# Interface mutations in a minibinder against an MmcQ/YjbR family protein

The starting design was a helical minibinder of 91 residues, modelled against strands and loops of a putative DNA-binding protein of the MmcQ/YjbR family from Bacteroidota. All structures and binding effects were computed rather than measured, and may be mistaken.

Target sequence: MNIEQLYEYCLNKKAVTEHFPFDDNVLVFKVLGKMFLLTGLDTWEKGEAAINLKCDPDYALELRETYESVEPGYHMSKKHWNTVRVYKGEISPKLLSELIDHSYDLVVKSLPKKIRASL

Starting design: MSLREEAARGREGLRKTREFAEQYPDFARRMVEAQGNNVDDMTLEELADALFIMAKLLLSNEEEMARKYDSLDDPEDKRLYIELLDELRRQ

The two are predicted to dock like this:
């Protein structure tokens, strides 16, 4: 998956918008105003693409044990966030899409029921 | 607001957070350590970056923001937490 494919995949999800809440380098995708994916554009430019995703804590531990490319979230809650090193090629595009969906779904699940129903 | 305007406000928020971490380094360490980070080898710049990321994530999620507030035992930490978030909300 390249950066253009990431943009297309995320923006085709319901109620997703792109943002730069930190600086002009860190791309963030939000669903109904809440962050579910963060990535430094510079990591894609230098061939070291990495994505930060929210994850169920138990599943996060399992992923970290299974995949070298899945690490505790960098500068984030290590319980709830993973850093996925996409550039290593270990994580298939299918699995990466599933991890993006998982993060999106967790964030949607955290929304008040009334707001969730608008999806 | 344009993406360029958002990014510019983000850089100002980071600058404010660095000033805050310089003024209250023990608070910055406690907040970042609570996320599972080993703060002993972090520079002040790294602490401030982590603190800023944490604060922006919390500002995007009112429920998590309230839970984080309730998780703090020290009244001074509660006060500094609110001060940081209020400062960044004004950005």
């Amino acid at each position: 998956m390249n950066i253009e494919q990431l943009y297309e995949y995320c923006l085709n999800k319901k109620a997703v918008t792109e943002h730069f809440p930190f600086d002009d380098n860190v791309l963030v995708f939000k669903v109904l105003g809440k962050m579910f994916l963060l990535t430094g554009l510079d990591t894609w430019e230098k061939g070291e693409a990495a994505i930060n995703l929210k994850c169920d804590p138990d599943y996060a531990l399992e992923l970290r044990e299974t995949y070298e490319s899945v690490e505790p979230g960098y500068h984030m809650s290590k319980k709830h966030w993973n850093t996925v090193r996409v550039y290593k090629g270990e994580i298939s595009p299918k699995l990466l899409s599933e991890l993006i969906d998982h993060s999106y779904d967790l964030v949607v699940k955290s929304l008040p029921k009334k707001i969730r129903a608008s999806l | 607001m344009s993406l360029r305007e958002e990014a510019a406000r983000g850089r100002e928020g980071l600058r404010k957070t660095r000033e805050f971490a310089e003024q209250y380094p023990d608070f910055a360490r406690r907040m970042v350590e609570a996320q599972g980070n080993n703060v002993d080898d972090m520079t002040l710049e790294e602490l401030a970056d982590a603190l800023f990321i944490m604060a922006k994530l919390l500002l995007s999620n009112e429920e998590e923001m309230a839970r984080k507030y309730d998780s703090l035992d020290d009244p001074e930490d509660k006060r500094l937490y609110i001060e940081l978030l209020d400062e960044l909300r004004r950005q």

Binder helix 1 lay along the target stretch from Glu18 to Asp24, while the end of helix 2 and the following loop met target Met76, Ser77 and Lys78. Helix 3 covered a largely nonpolar surface that included target Phe22, Met35 and Trp81. Beyond it, binder Asn61 rested against target Lys34, and binder Glu64 formed a salt bridge with target Lys54.

## G36Y

Binder Gly36, a loop residue that grazed target Lys78, was replaced by tyrosine. The mutation was predicted to destabilize the complex greatly. No reliable pose emerged, but the loop may need glycine's small size or unusual backbone freedom.

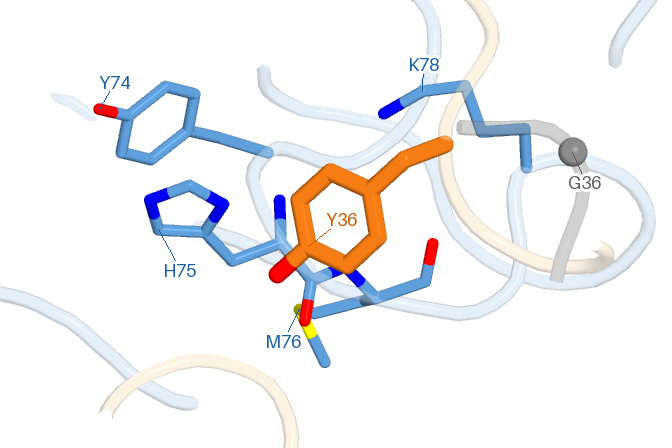
G36Y overlaid on the earlier pose near target Tyr74 and Lys78, with the old residue in gray, the new in orange and the target's residues in blue. Only one of the repeated predictions is pictured each time, with dashes for its possible hydrogen bonds; a bond that most other predictions lack is treated as absent in the text.

## Q35R

In helix 2, Gln35 lay against target Met76 and Ser77 and shared a backbone hydrogen bond with target Lys78. With arginine there, the variant was far inferior by the score. It could not be placed with confidence, possibly because a positive charge is unwelcome near target Lys78.

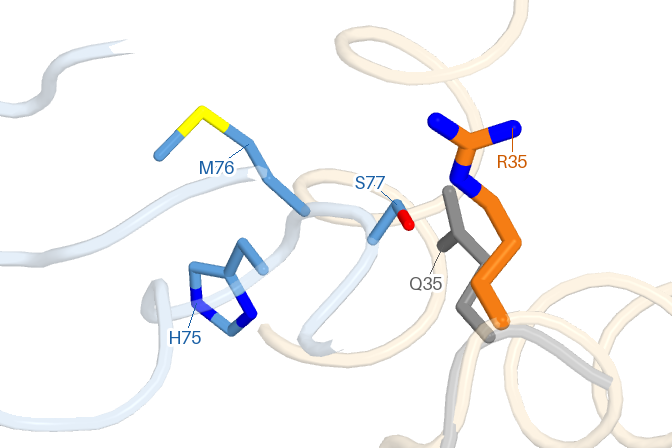
Q35R beside target His75, Met76 and Ser77.

## E6D/G36A

This variant shortened Glu6 in helix 1 and added a methyl group at Gly36, near target Lys78. The glutamate had touched target Pro21 and hydrogen-bonded to target His19 and the Phe20 backbone. The pair was expected to reduce affinity sharply, and its pose was uncertain. Aspartate may fall short of those hydrogen bonds, or alanine may strain the loop.

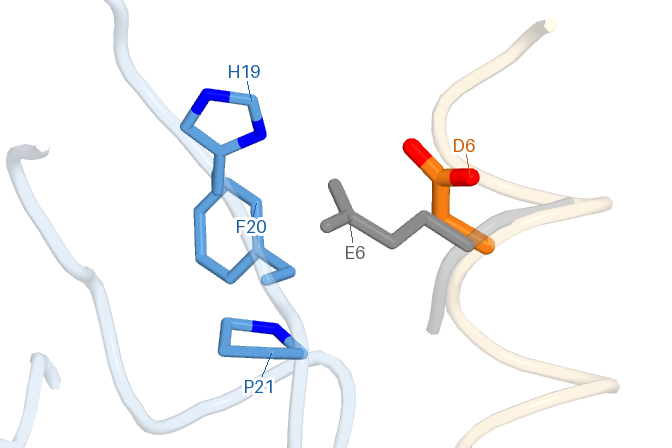
E6D overlaid on the earlier pose, with target His19, Phe20 and Pro21.

## N61L

Leucine replaced Asn61, the binder loop residue resting on target Lys34. A large destabilization of the complex was predicted. Although no dependable structure resulted, a nonpolar side chain plausibly suits this charged edge poorly.

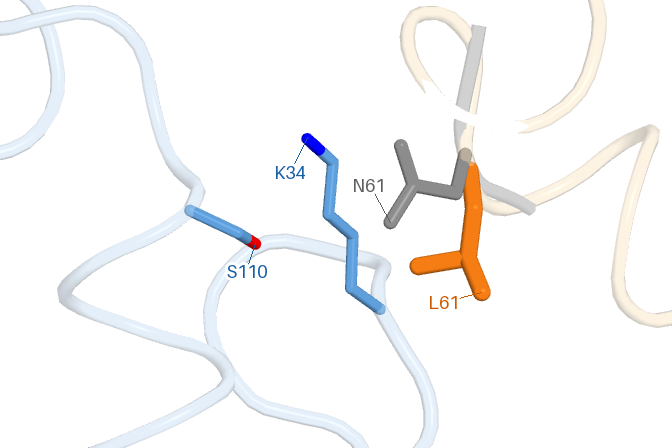
N61L superimposed on the earlier pose, near target Lys34 and Ser110.

## N37Y

Binder Asn37, which hydrogen-bonded to target Lys78 from the loop after helix 2, became tyrosine. The variant was inferior by the score and had no trustworthy pose. The bulky ring probably could not reproduce the small amide's hydrogen bond.

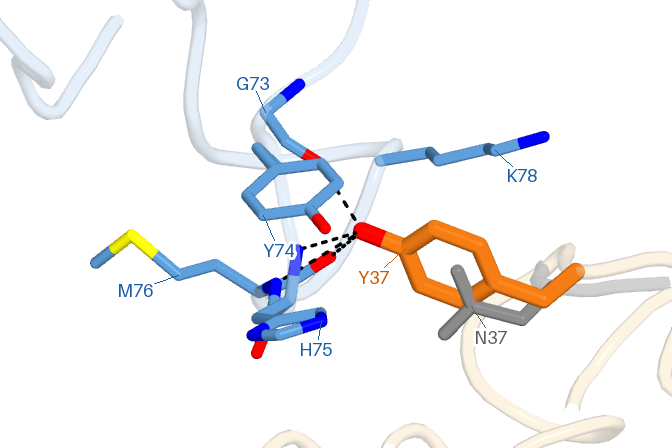
N37Y beside target Gly73 to Met76 and Lys78.

## N61E

Glutamate was substituted for binder Asn61, against target Lys34. This mutation was expected to reduce affinity. Glu61 only brushed target Lys34 and Lys54, and binder Glu64 lost its salt bridge to the latter. The charge was complementary, but the side chain apparently had the wrong reach to pair with either lysine.

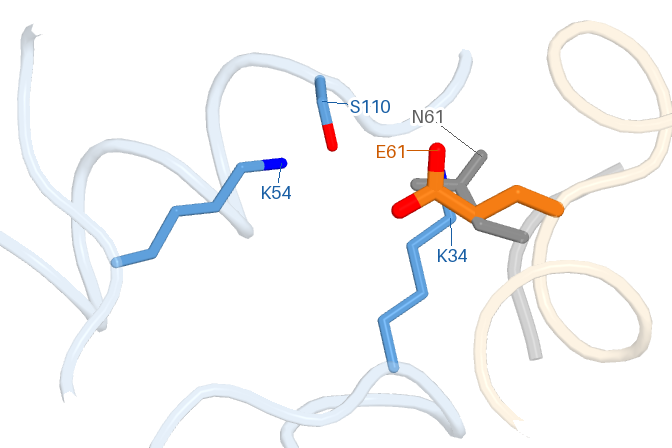
N61E with target Lys34, Lys54 and Ser110.

## K56E

The charge of Lys56, which lay on target Pro21 and Phe22 from helix 3, was reversed. The change was predicted to destabilize the complex. Glu56 kept target Phe22 but lost Pro21, while binder Ile53 gained contact with target His75. Lysine's longer hydrocarbon stem may cover this nonpolar loop better.

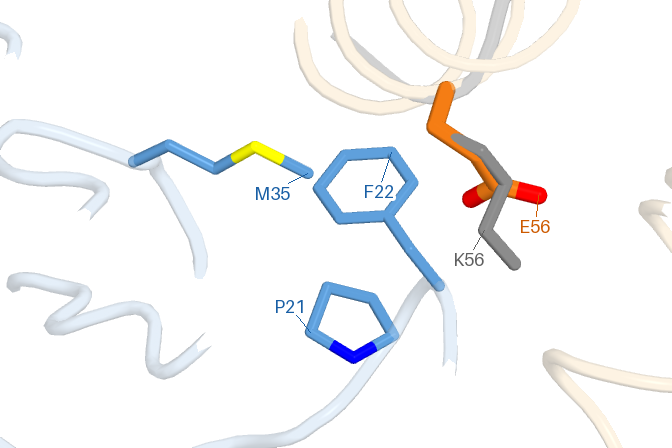
K56E near target Pro21, Phe22 and Met35.

## E6L/G10V

Both mutations fell in helix 1, where Glu6 hydrogen-bonded to target His19 and Phe20, and Gly10 skimmed target Pro21 and Phe22. By the score, the variant was inferior. Its placement was unresolved. Leucine cannot make glutamate's side-chain hydrogen bonds, and valine may crowd the target loop, so either could be responsible.

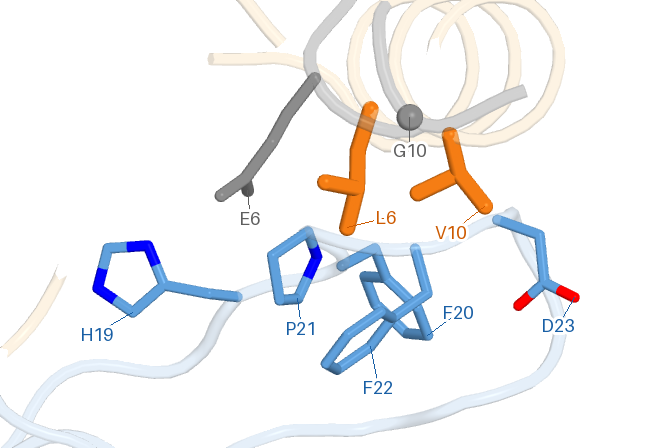
E6L/G10V overlaid on the earlier pose, along target His19 to Asp23.

## I53N/K56V

In helix 3, Ile53 became asparagine and Lys56 became valine. Both had contacted target Phe22, and the lysine also met target Pro21. Affinity was expected to fall steeply, and no credible pose was found. Making one side chain polar and shortening the other probably stripped nonpolar cover from the target's ring.

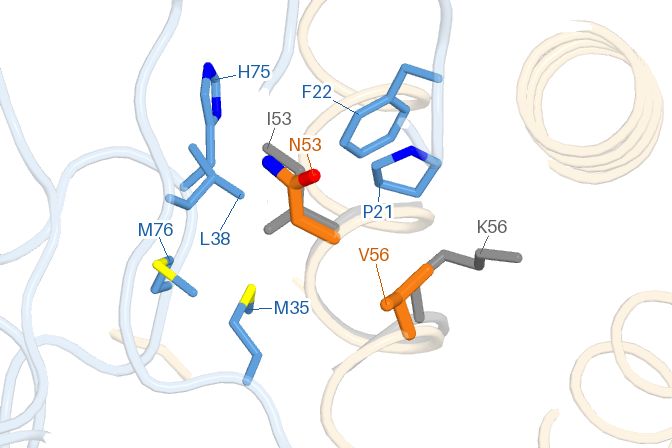
I53N/K56V with target Pro21, Phe22, Met35 and His75.

## L3F/A50L

This variant enlarged Leu3 in helix 1, which touched target Glu18 and Phe20, and Ala50 in helix 3, which touched target His75. Together, the mutations were predicted to destabilize the complex severely. The binding geometry was uncertain, though added bulk at either site could have held the helices off the target.

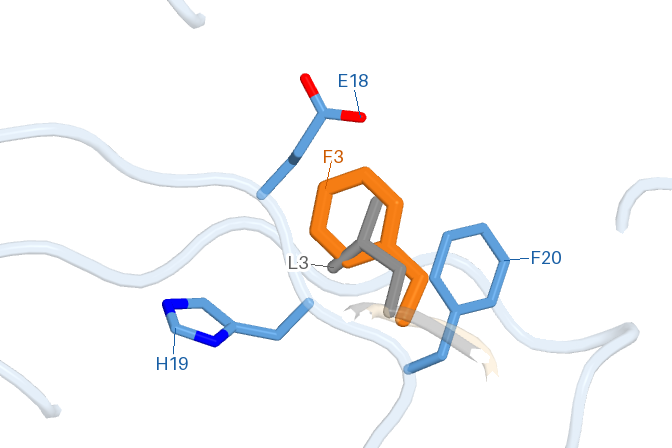
L3F beside target Glu18, His19 and Phe20.

## G36R

Arginine took the place of binder Gly36, at the fringe of target Lys78. The variant was far inferior by the score and lacked a reliable pose. Charge repulsion may have contributed, but the similar result with tyrosine suggested that losing glycine was itself costly.

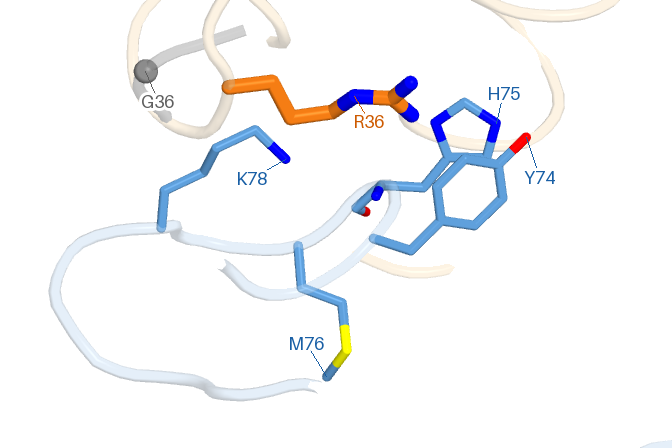
G36R superimposed on the earlier pose, near target Tyr74 to Met76 and Lys78.

## R11K/N61D

Arg11 in helix 1 became lysine, and binder Asn61, against target Lys34, became aspartate. The arginine had touched target Asp23, formed a salt bridge with target Asp24 and shared a backbone hydrogen bond with target Phe22. The pair was expected to enhance affinity, and the variant replaced the starting design as the best design so far.

Lys11 preserved the arginine's interactions, and Asp61 formed a salt bridge with target Lys34. Binder Ile53 gained target Met76, while binder Glu64 lost its bridge to target Lys54. Aspartate may position its charge better than the longer glutamate did, although its effect was not separated from that of R11K.

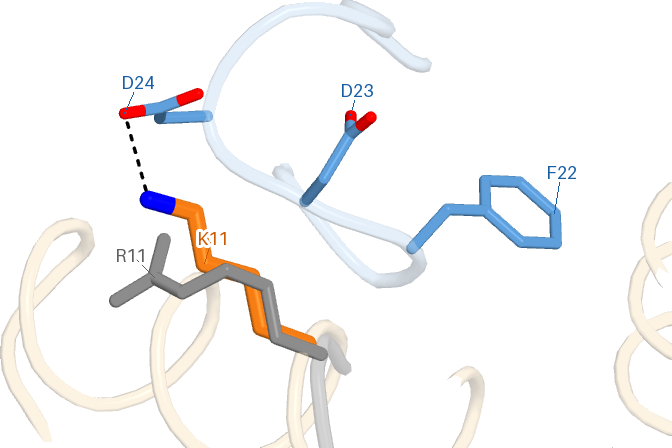
R11K with target Phe22, Asp23 and Asp24.

## Q35L/S60E

Leucine replaced binder Gln35, against target Met76, Ser77 and Lys78, and glutamate replaced Ser60 in helix 3, which scarcely reached target Gly33 and Lys34. The combination was predicted to stabilize the complex greatly, and both mutations were carried forward.

Leu35 retained the glutamine's contacts, including the backbone hydrogen bond. Glu60 formed a salt bridge with target Lys30, lay against target Lys34 and Met35, and hydrogen-bonded to the Met35 backbone. These new interactions offered the likelier explanation, though leucine may also suit target Met76 better.

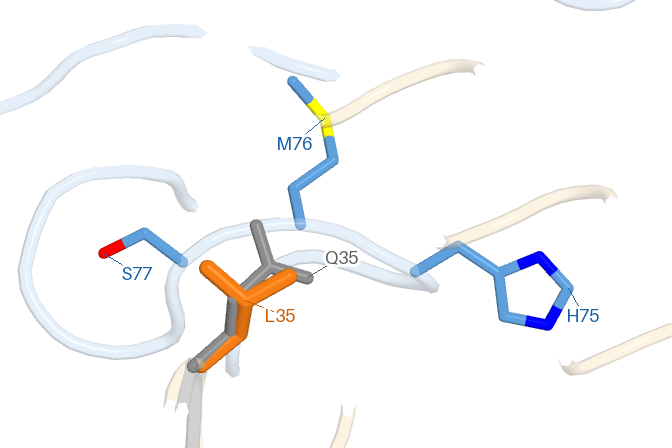
Q35L beside target His75, Met76 and Ser77.

## K56R/L57F

Adjacent helix 3 residues were mutated: Lys56, on target Pro21 and Phe22, and Leu57, on target Met35. The variant was far inferior by the score to the best design so far.

Phe57 reached target Met35, Leu38, Met76 and Trp81, but Arg56 lost target Pro21 and approached the like charge of target Lys30. Binder Glu60 lost its backbone hydrogen bond and its contact with target Lys34, and binder Ile53 shifted from target Met76 to His75. Repulsion, or displacement by the larger ring, may have outweighed the broader packing.

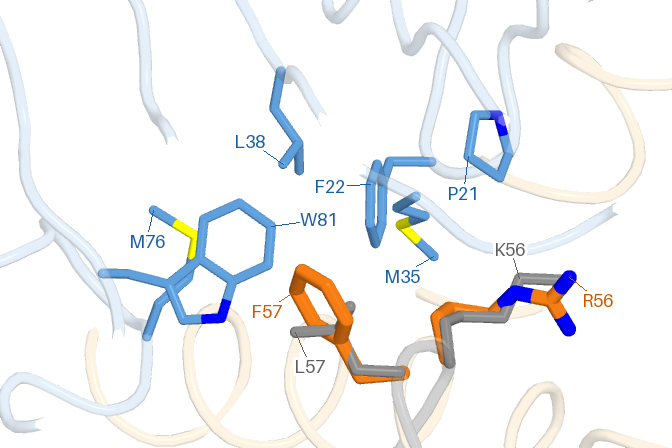
K56R/L57F among target Pro21, Phe22, Met35, Leu38, Met76 and Trp81.

## L3A/E60S

Binder Leu3, on target Glu18 and Phe20, was trimmed to alanine, and binder Glu60, which engaged target Lys30, Lys34 and Met35, reverted to serine. A large reduction in affinity was expected. Ala3 kept only target Phe20, Ser60 made neither the salt bridge nor the hydrogen bond, and binder Ile53 again traded target Met76 for His75. This was consistent with an important role for Glu60, although L3A may have shared the cost.

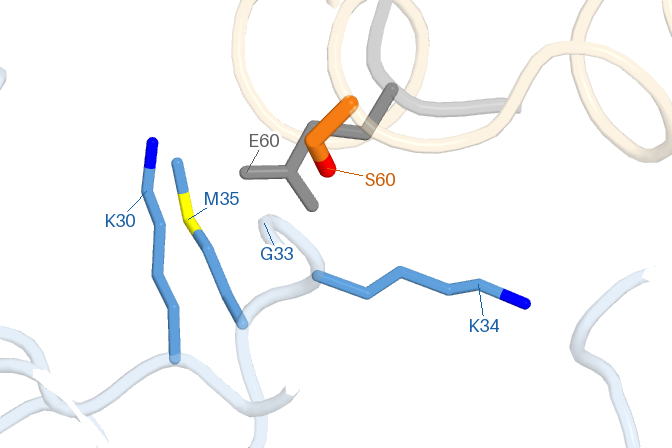
E60S with target Lys30, Gly33, Lys34 and Met35.

## A50L

Binder Ala50, against target His75, was changed to leucine on its own. The mutation was predicted to destabilize the complex strongly. Leu50 added target Tyr74 and binder Ile53 gained target His75. However, binder Leu35 lost target Ser77 and its backbone hydrogen bond to target Lys78, and binder Ala7 lost target Asp23. The larger side chain probably wedged the target loop away from helix 2.

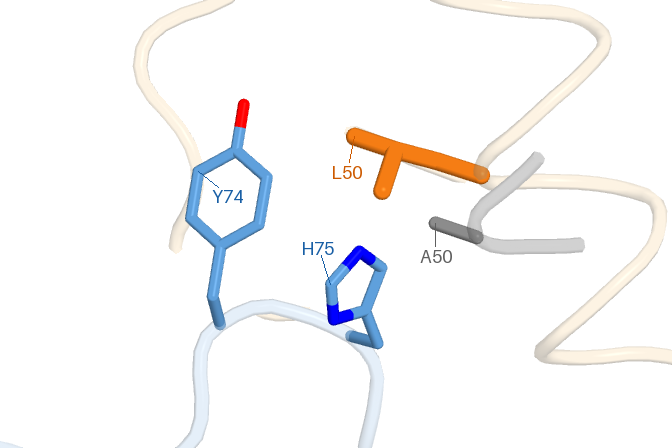
A50L beside target Tyr74 and His75.

## D49M

Asp49 in helix 3, which made only glancing contact with target His75, became methionine. The variant was superior by the score, and the mutation was kept. Met49 settled against target Phe22, although binder Ala7 lost target Asp23 and binder Lys56 lost target Pro21. The flexible, nonpolar chain likely helped enclose the aromatic ring, and removing a negative charge near an acidic loop may also have helped.

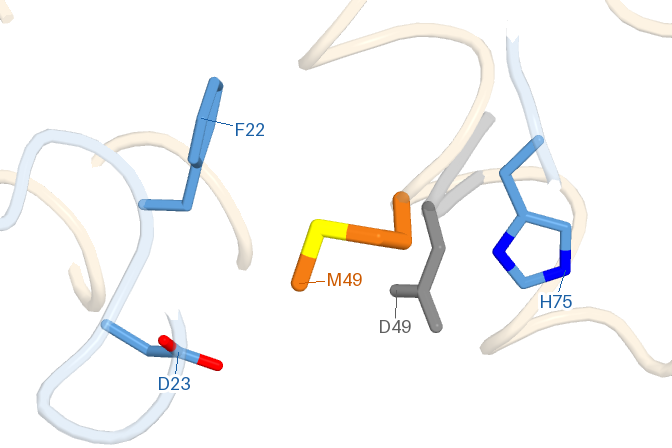
D49M with target Phe22, Asp23 and His75.

## R11K/Q35L/D49M/S60E/N61D

The best design overall combined these mutations. It was far superior to the starting design by the score, and its interface was predicted with confidence.

Final design: MSLREEAARGKEGLRKTREFAEQYPDFARRMVEALGNNVDDMTLEELAMALFIMAKLLLEDEEEMARKYDSLDDPEDKRLYIELLDELRRQ

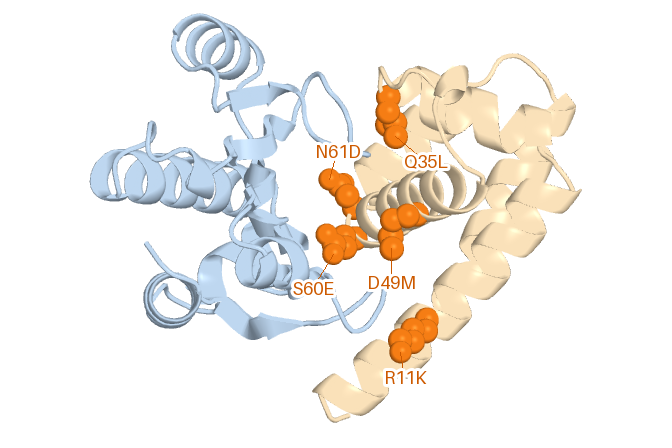
The whole final complex, with the target in pale blue, the binder in pale orange and the side chains that differ from the start as orange spheres.

## What the predictions favored

The predictions favored nonpolar cover around target Phe22, supplied by binder Met49, Phe52, Ile53 and the stem of Lys56. Nearby, binder Leu57 lay on target Met35 and Trp81, and binder Leu35 on target Met76.

Around this center, they favored polar side chains of matching charge and reach: glutamate at binder position 60 for target Lys30 and the Met35 backbone, aspartate at 61 for target Lys34, and a positive residue at 11 for target Asp24. Binder Glu6 and Asn37 supplied hydrogen bonds. Several of these preferences rested on paired mutations.

Changes to avoid in the binder were replacing Gly36, adding bulk at 37 or 50, and placing arginine at 35, glutamate at 56, or leucine or glutamate at 61. Broader local packing was disfavored when it came at the expense of hydrogen bonds to the target backbone.